# Mutations in a minibinder against a Bacillales Nudix hydrolase domain-containing protein

The target was a Nudix hydrolase domain-containing protein from Bacillales.

Target sequence: MEIIYTICFITRTTYNEDEVLMLFRKKEPNRDKWNGIGGKIEKGETVLESMEREIREETGLTVKRLTYRGIVTWNETGGMYVYRAEDTGGELSPCDEGELAWKPVQWAMEADEVVSNIKHYLGDVLRQAPPQQFACIYENDRFVSMETKPLPHFAKESALTN

Starting minibinder: NNYGFDFKDKEELLREIDATEEVLQDPNLSGEDREKAERELEALWALAFEARELGGDMQAAQEALDPQLQRDIAEGVRVVKAAQQ

In silico complex, binder last:
Amino acid sequence: MEIIYTICFITRTTYNEDEVLMLFRKKEPNRDKWNGIGGKIEKGETVLESMEREIREETGLTVKRLTYRGIVTWNETGGMYVYRAEDTGGELSPCDEGELAWKPVQWAMEADEVVSNIKHYLGDVLRQAPPQQFACIYENDRFVSMETKPLPHFAKESALTN
Amino acid sequence: NNYGFDFKDKEELLREIDATEEVLQDPNLSGEDREKAERELEALWALAFEARELGGDMQAAQEALDPQLQRDIAEGVRVVKAAQQ
């Protein structure tokens, strides 16, 4: 199983509600869907370096206290490292990958316009809990189920690497 | 340390994380012991993240960790040790 992607859910709290920063993608994969911030790990990067770079490139934000939340996997073949962060009040920069918007967290957990697996794991990502594996199962490119389970060893080691 | 645990490096920390996860898989674990192990697991990950921020310096990370989290680790270590016997 080779994990070569990263994703981060950046949140903020207004006096009315909790919001998550979403990216409406203009390109494949997930074209015309709202997704978290992230992308493919480049050669020579650590996971953390990749996550920080993607946040900077896509949003212009400087990250404070990225919290490792585990991995999302698909059919035990591939996946992504998952982080959360809290917004520090920075200004968003325009993004070539698509349109950025702050969305209610509840909307992100329910809306069909969001990448389909996110509703199944986002709540656990935003909760105070140990990092876990969110193991998604697909059949014929259709989402079937998700199981939450302890991290495999390599994913624990990845959390400790700068 | 003064709380009753001392992880010398990341390998020792990972071993405790693994042991705690194993204890939490026991369906017969008492509710009280389950809560202690759960609090330990959360605190162990907080320690792991602190160590990462401090360049892998496990001693510095343990000293910097919130005192309540250190107590949570100490309490859970005892539950895990008991389960291993």

All structures and outcomes described here were computed, and none was measured in an experiment.

## Helix 1 and the binder's loops

Trial 1 made the mutation L14M in the starting design, which served as the template, the best design so far. In the binder's helix 1, L14 rested against target residues K156, E157 and L160. Predicted binding was reduced, and the mutation was dropped. Methionine touched the target's H153, K156 and L160, while binder A48 lost contact with target L160 and binder R52 lost its hydrogen bond to the backbone of target A159. The flexible, unbranched chain may have seated the binder less well than leucine did.

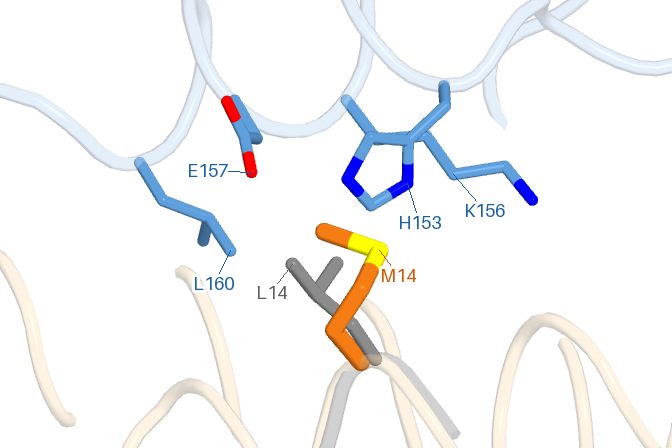
L14M beside target H153, K156, E157 and L160, with the old side chain in gray, the new one in orange and target residues in blue. Only one of the repeated predictions is pictured each time, with dashes for its possible hydrogen bonds; some don't hold up in repeat predictions, and the text doesn't count them.

Trial 2, L14E, replaced the same leucine with an acid. This variant was far less likely to bind, by the model, and was set aside. No reliable bound arrangement emerged, so there were no new contacts to read. A carboxylate probably paid a high price for shedding water beside the target's nonpolar L160 and acidic E157.

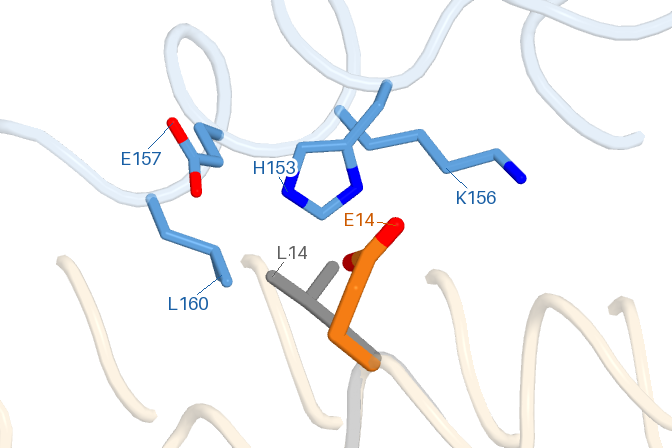
L14E laid onto the template's pose, with target H153, K156, E157 and L160.

Trial 3 introduced N2S in a binder loop, where asparagine had no lasting contact with the target. Predicted binding was essentially unchanged, and the template kept N2. Serine made no stable contact either, which likely explained the indifference.

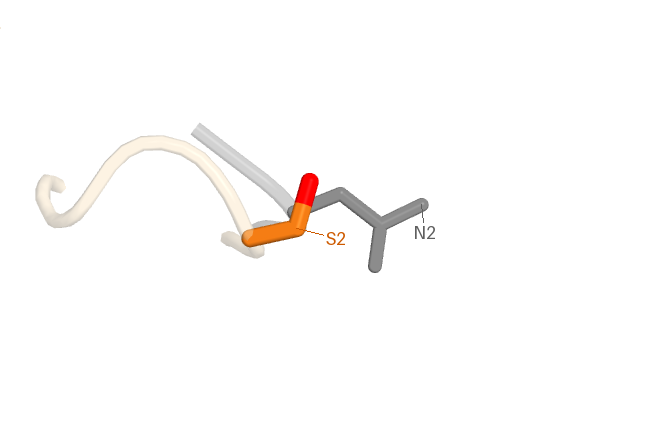
N2S, with no target residue near enough to be drawn.

Trial 4, E21I, changed a helix 1 glutamate that formed a salt bridge with target K156. The result was a large predicted loss, so E21 stayed. The model could not place the variant with confidence. Isoleucine cannot pair with lysine's positive charge, and the missing salt bridge was a plausible cause.

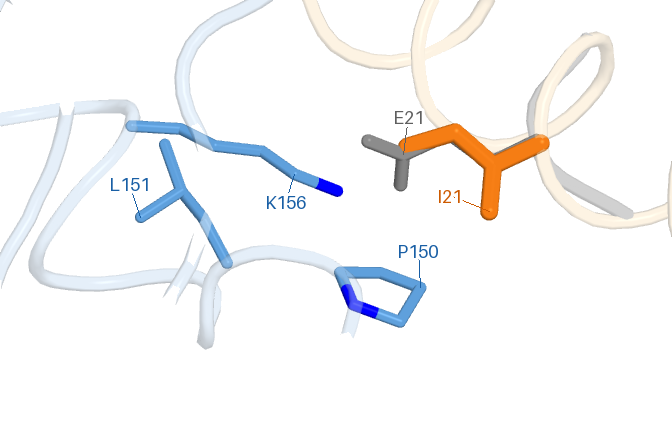
E21I laid onto the template's pose, with target P150, L151 and K156.

Trial 5 returned to the binder leucine lying against target K156, E157 and L160, with L14T. The variant was expected to be a much weaker binder and was discarded. Its position on the target was uncertain. Threonine is shorter, more polar and less comfortable in a helix, so it probably could not reproduce leucine's packing.

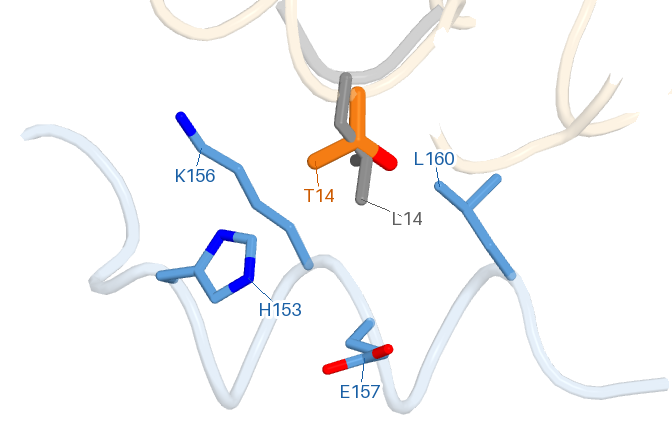
L14T with target H153, K156, E157 and L160.

Trial 6, D66E, lengthened an acidic residue in a binder loop that did not consistently touch the target. There was no appreciable predicted gain or loss, and the binder kept D66. Glutamate likewise found no regular partner. The hydrogen bond from the backbone of binder R52 to target N162 disappeared, suggesting that it contributed little.

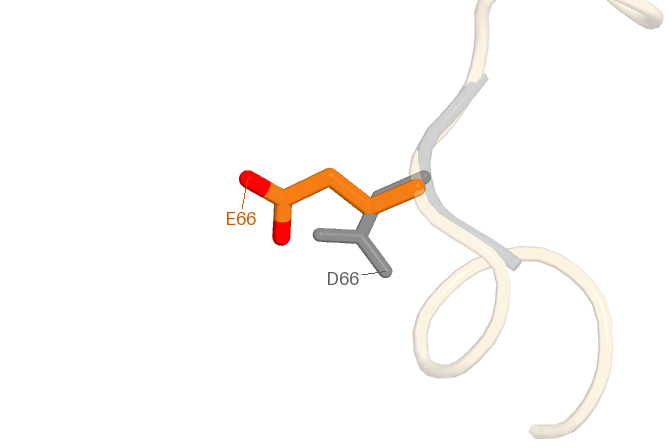
D66E, with no target residue close enough to show.

Trial 7 made L14P, again replacing the helix 1 side chain that met target K156, E157 and L160. The mutation was computed to be strongly unfavorable and was not retained. It gave no dependable model of the complex. Proline lacks the backbone hydrogen needed for helical bonding, so it may have distorted the helix as well as removing leucine's contacts.

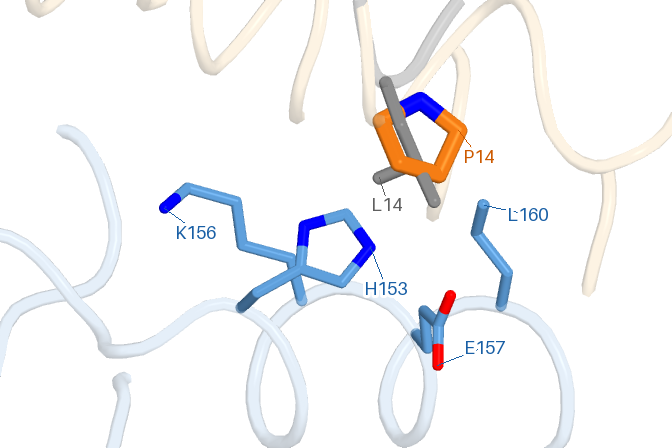
L14P with target H153, K156, E157 and L160.

## Around the target's K156 and L160

Trial 8 moved to the binder's helix 2 with A48L, enlarging an alanine that touched target L160. By the model, this variant was less likely to bind, and alanine remained. Leucine still met L160, but binder W45 lost contact with target A159, and the backbone of binder R52 lost its bond to target N162. The extra bulk may have nudged helix 2 out of its fit.

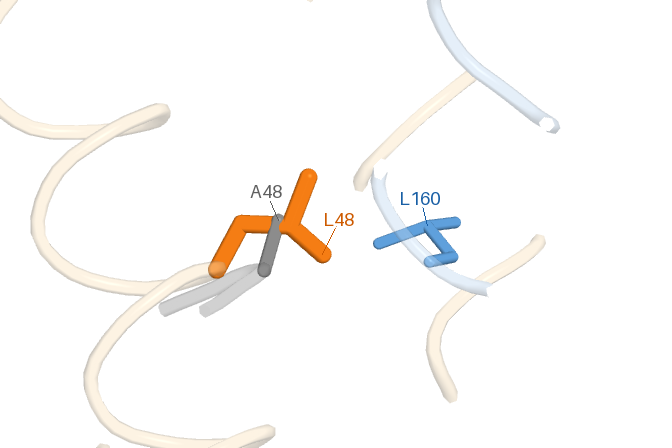
A48L next to target L160.

Trial 9, L14K, put a positive charge where the binder's leucine had covered target K156, E157 and L160. Predicted binding was sharply reduced, leaving the template as it was. No trustworthy pose was found. Since both charges fared badly and even methionine fell short, the position seemed to call for leucine's shape as well as its nonpolar character.

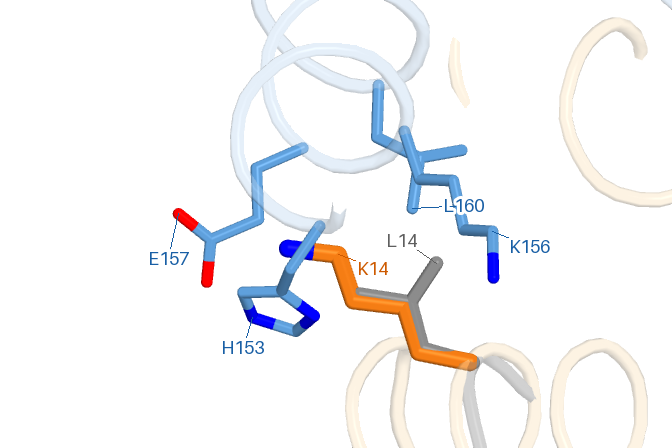
L14K laid onto the template's pose, with target H153, K156, E157 and L160.

Trial 10, E21R, reversed the charge of the binder glutamate paired with target K156. A much weaker binder was expected, and the mutation was rejected. The model did not settle on a bound structure. Arginine might have repelled K156, but the similar result with uncharged isoleucine suggested that losing the acid was damaging enough.

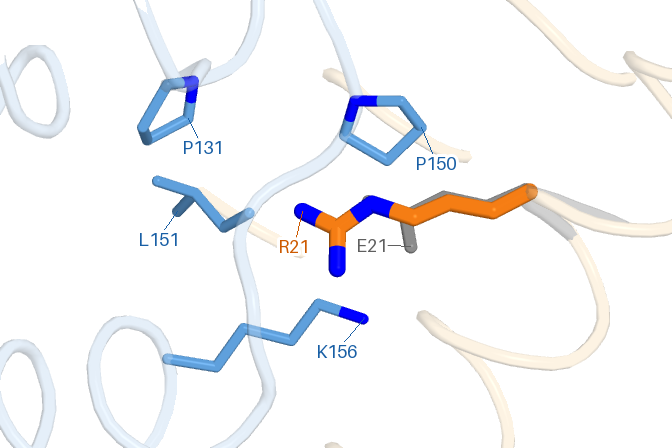
E21R laid onto the template's pose, with target P131, P150, L151 and K156.

Trial 11 made K10N in helix 1, where the lysine leaned on target L160. Predicted binding stayed about the same, and K10 was retained. Asparagine also reached L160, while the backbone bond from binder R52 to target N162 was lost. The contact with L160 apparently needed neither lysine's charge nor its length.

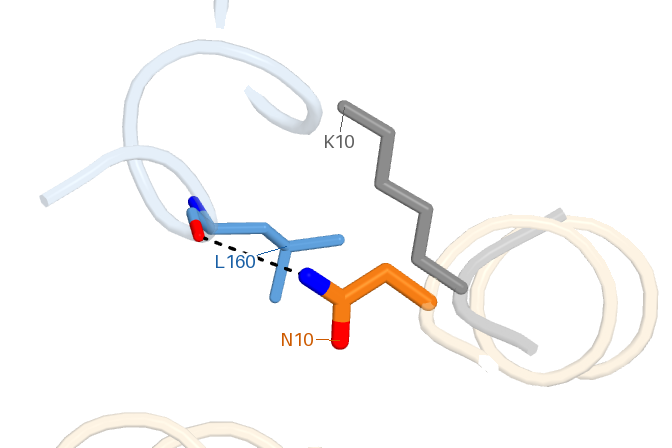
K10N next to target L160.

Trial 12, E21D, shortened the binder acid that paired with target K156. Predicted binding improved, and this variant became the template. Aspartate preserved the salt bridge and also touched target P150, as did binder Q25. Binder E11 came close to the like-charged target E157, and the backbone bond from binder R52 to target N162 was lost. The shorter acid may have let helix 1 sit more snugly while keeping the charge that isoleucine and arginine lacked.

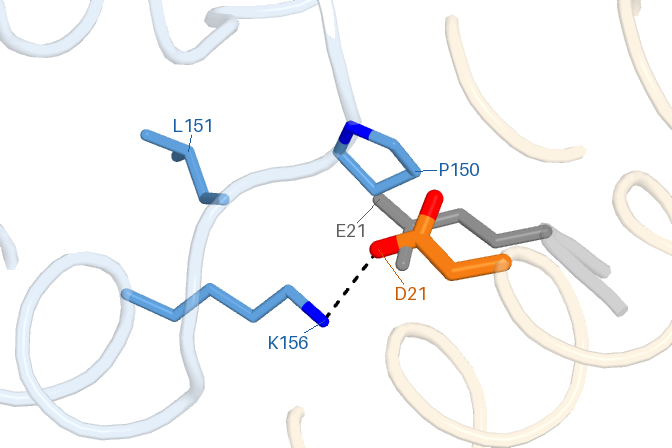
E21D with target P150, L151 and K156.

## The binder's helices 2 and 4

Trial 13 added F49E to the template carrying D21. The phenylalanine, in helix 2, had lain against target Y68 and P131. The mutation was computed to be favorable and was carried forward. Glutamate traded those contacts for packing against target R65 and T67, with a salt bridge to the arginine and a hydrogen bond to the threonine.

Neighboring binder residues joined in: E50 formed a salt bridge with target R65, E53 rested against that arginine, and R52 bonded to the backbone of target L66, as it had in the starting design. Binder D21 and Q25 left target P150, and binder E11 was no longer close to target E157. An acidic patch facing the target's arginine probably outweighed the lost aromatic packing.

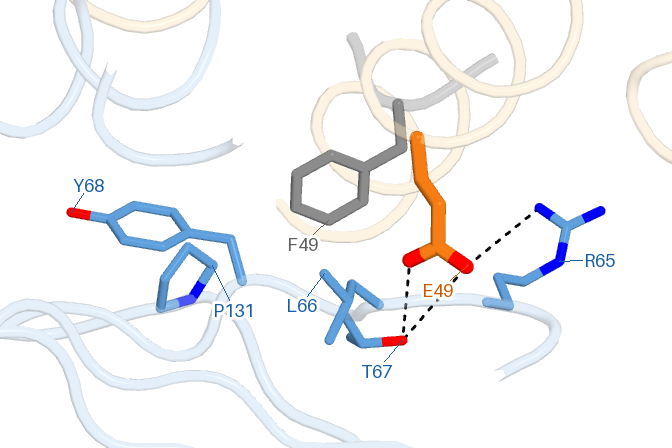
F49E with target R65, L66, T67, Y68 and P131.

Trial 14 placed A82R in the binder's helix 4, where alanine had no persistent target contact. The variant was about as likely to bind as the template, by the model, and was not adopted. Arginine also engaged nothing consistently, presumably because it lay too far from the interface.

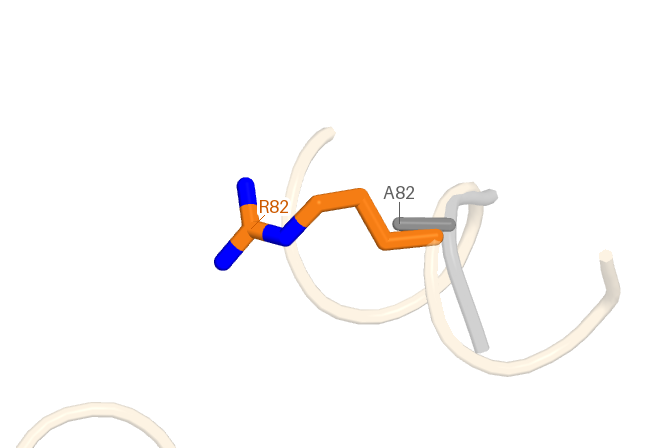
A82R, with no target residue near enough to appear.

## The middle of helix 1

Trial 15, I17L, exchanged a binder isoleucine resting on target K156 for its isomer. This brought a predicted gain, and L17 joined D21 and E49 in the template. Leucine only grazed target K156 and L160, so the contacts did not explain the result. Its greater preference for helices was one possible contribution.

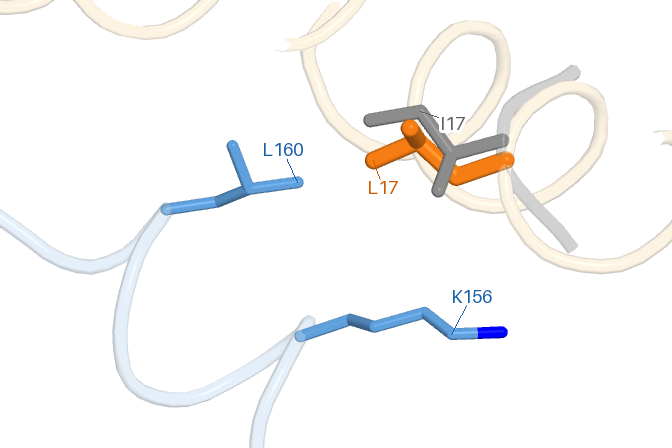
I17L with target K156 and L160.

Trial 16 made D18W. In the template, this binder aspartate formed a hydrogen bond with target H153 and a salt bridge with target K156. Predicted binding was greatly reduced, and D18 was kept. Tryptophan lay against H153, and binder D21 gained packing with K156, but these contacts apparently could not replace the lost polar bonds.

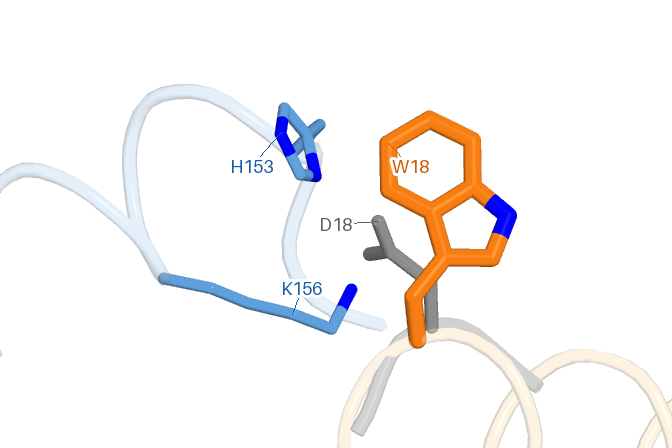
D18W with target H153 and K156.

## The interface as a whole

The best design came from trial 15 and combined E21D, F49E and I17L. It was expected to be a much stronger binder than the starting design, and its interface was modelled with confidence.

Final minibinder: NNYGFDFKDKEELLRELDATDEVLQDPNLSGEDREKAERELEALWALAEEARELGGDMQAAQEALDPQLQRDIAEGVRVVKAAQQ

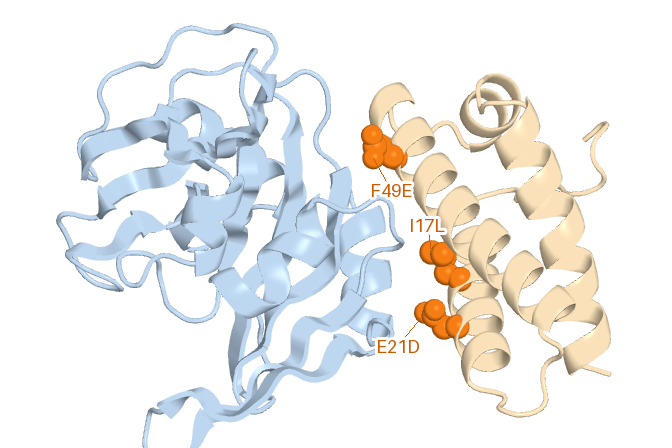
The final complex, with the target in pale blue, the binder in pale orange and the side chains that differ from the start as orange spheres.

Against the target helix bearing H153, K156, E157 and L160, the predictions favored leucine at binder position 14, with acids at 18 and 21 to pair with K156. Aspartate was preferred to glutamate at 21, and leucine to isoleucine at 17. On binder helix 2, they favored a small alanine at 48 and a glutamate at 49 facing target R65 and T67, supported by binder E50 and E53. Binder W45 lay against target Y68, P131, L151, K156 and A159, and binder R52 met target L48 and L66, though neither binder residue was mutated to test its importance.

Mutations at binder positions 2, 10, 66 and 82 made little predicted difference. The choices to avoid, by the model, were a charged residue, threonine or proline at 14 (and, less severely, methionine), leucine's bulk at 48, and giving up the acid at either 18 or 21.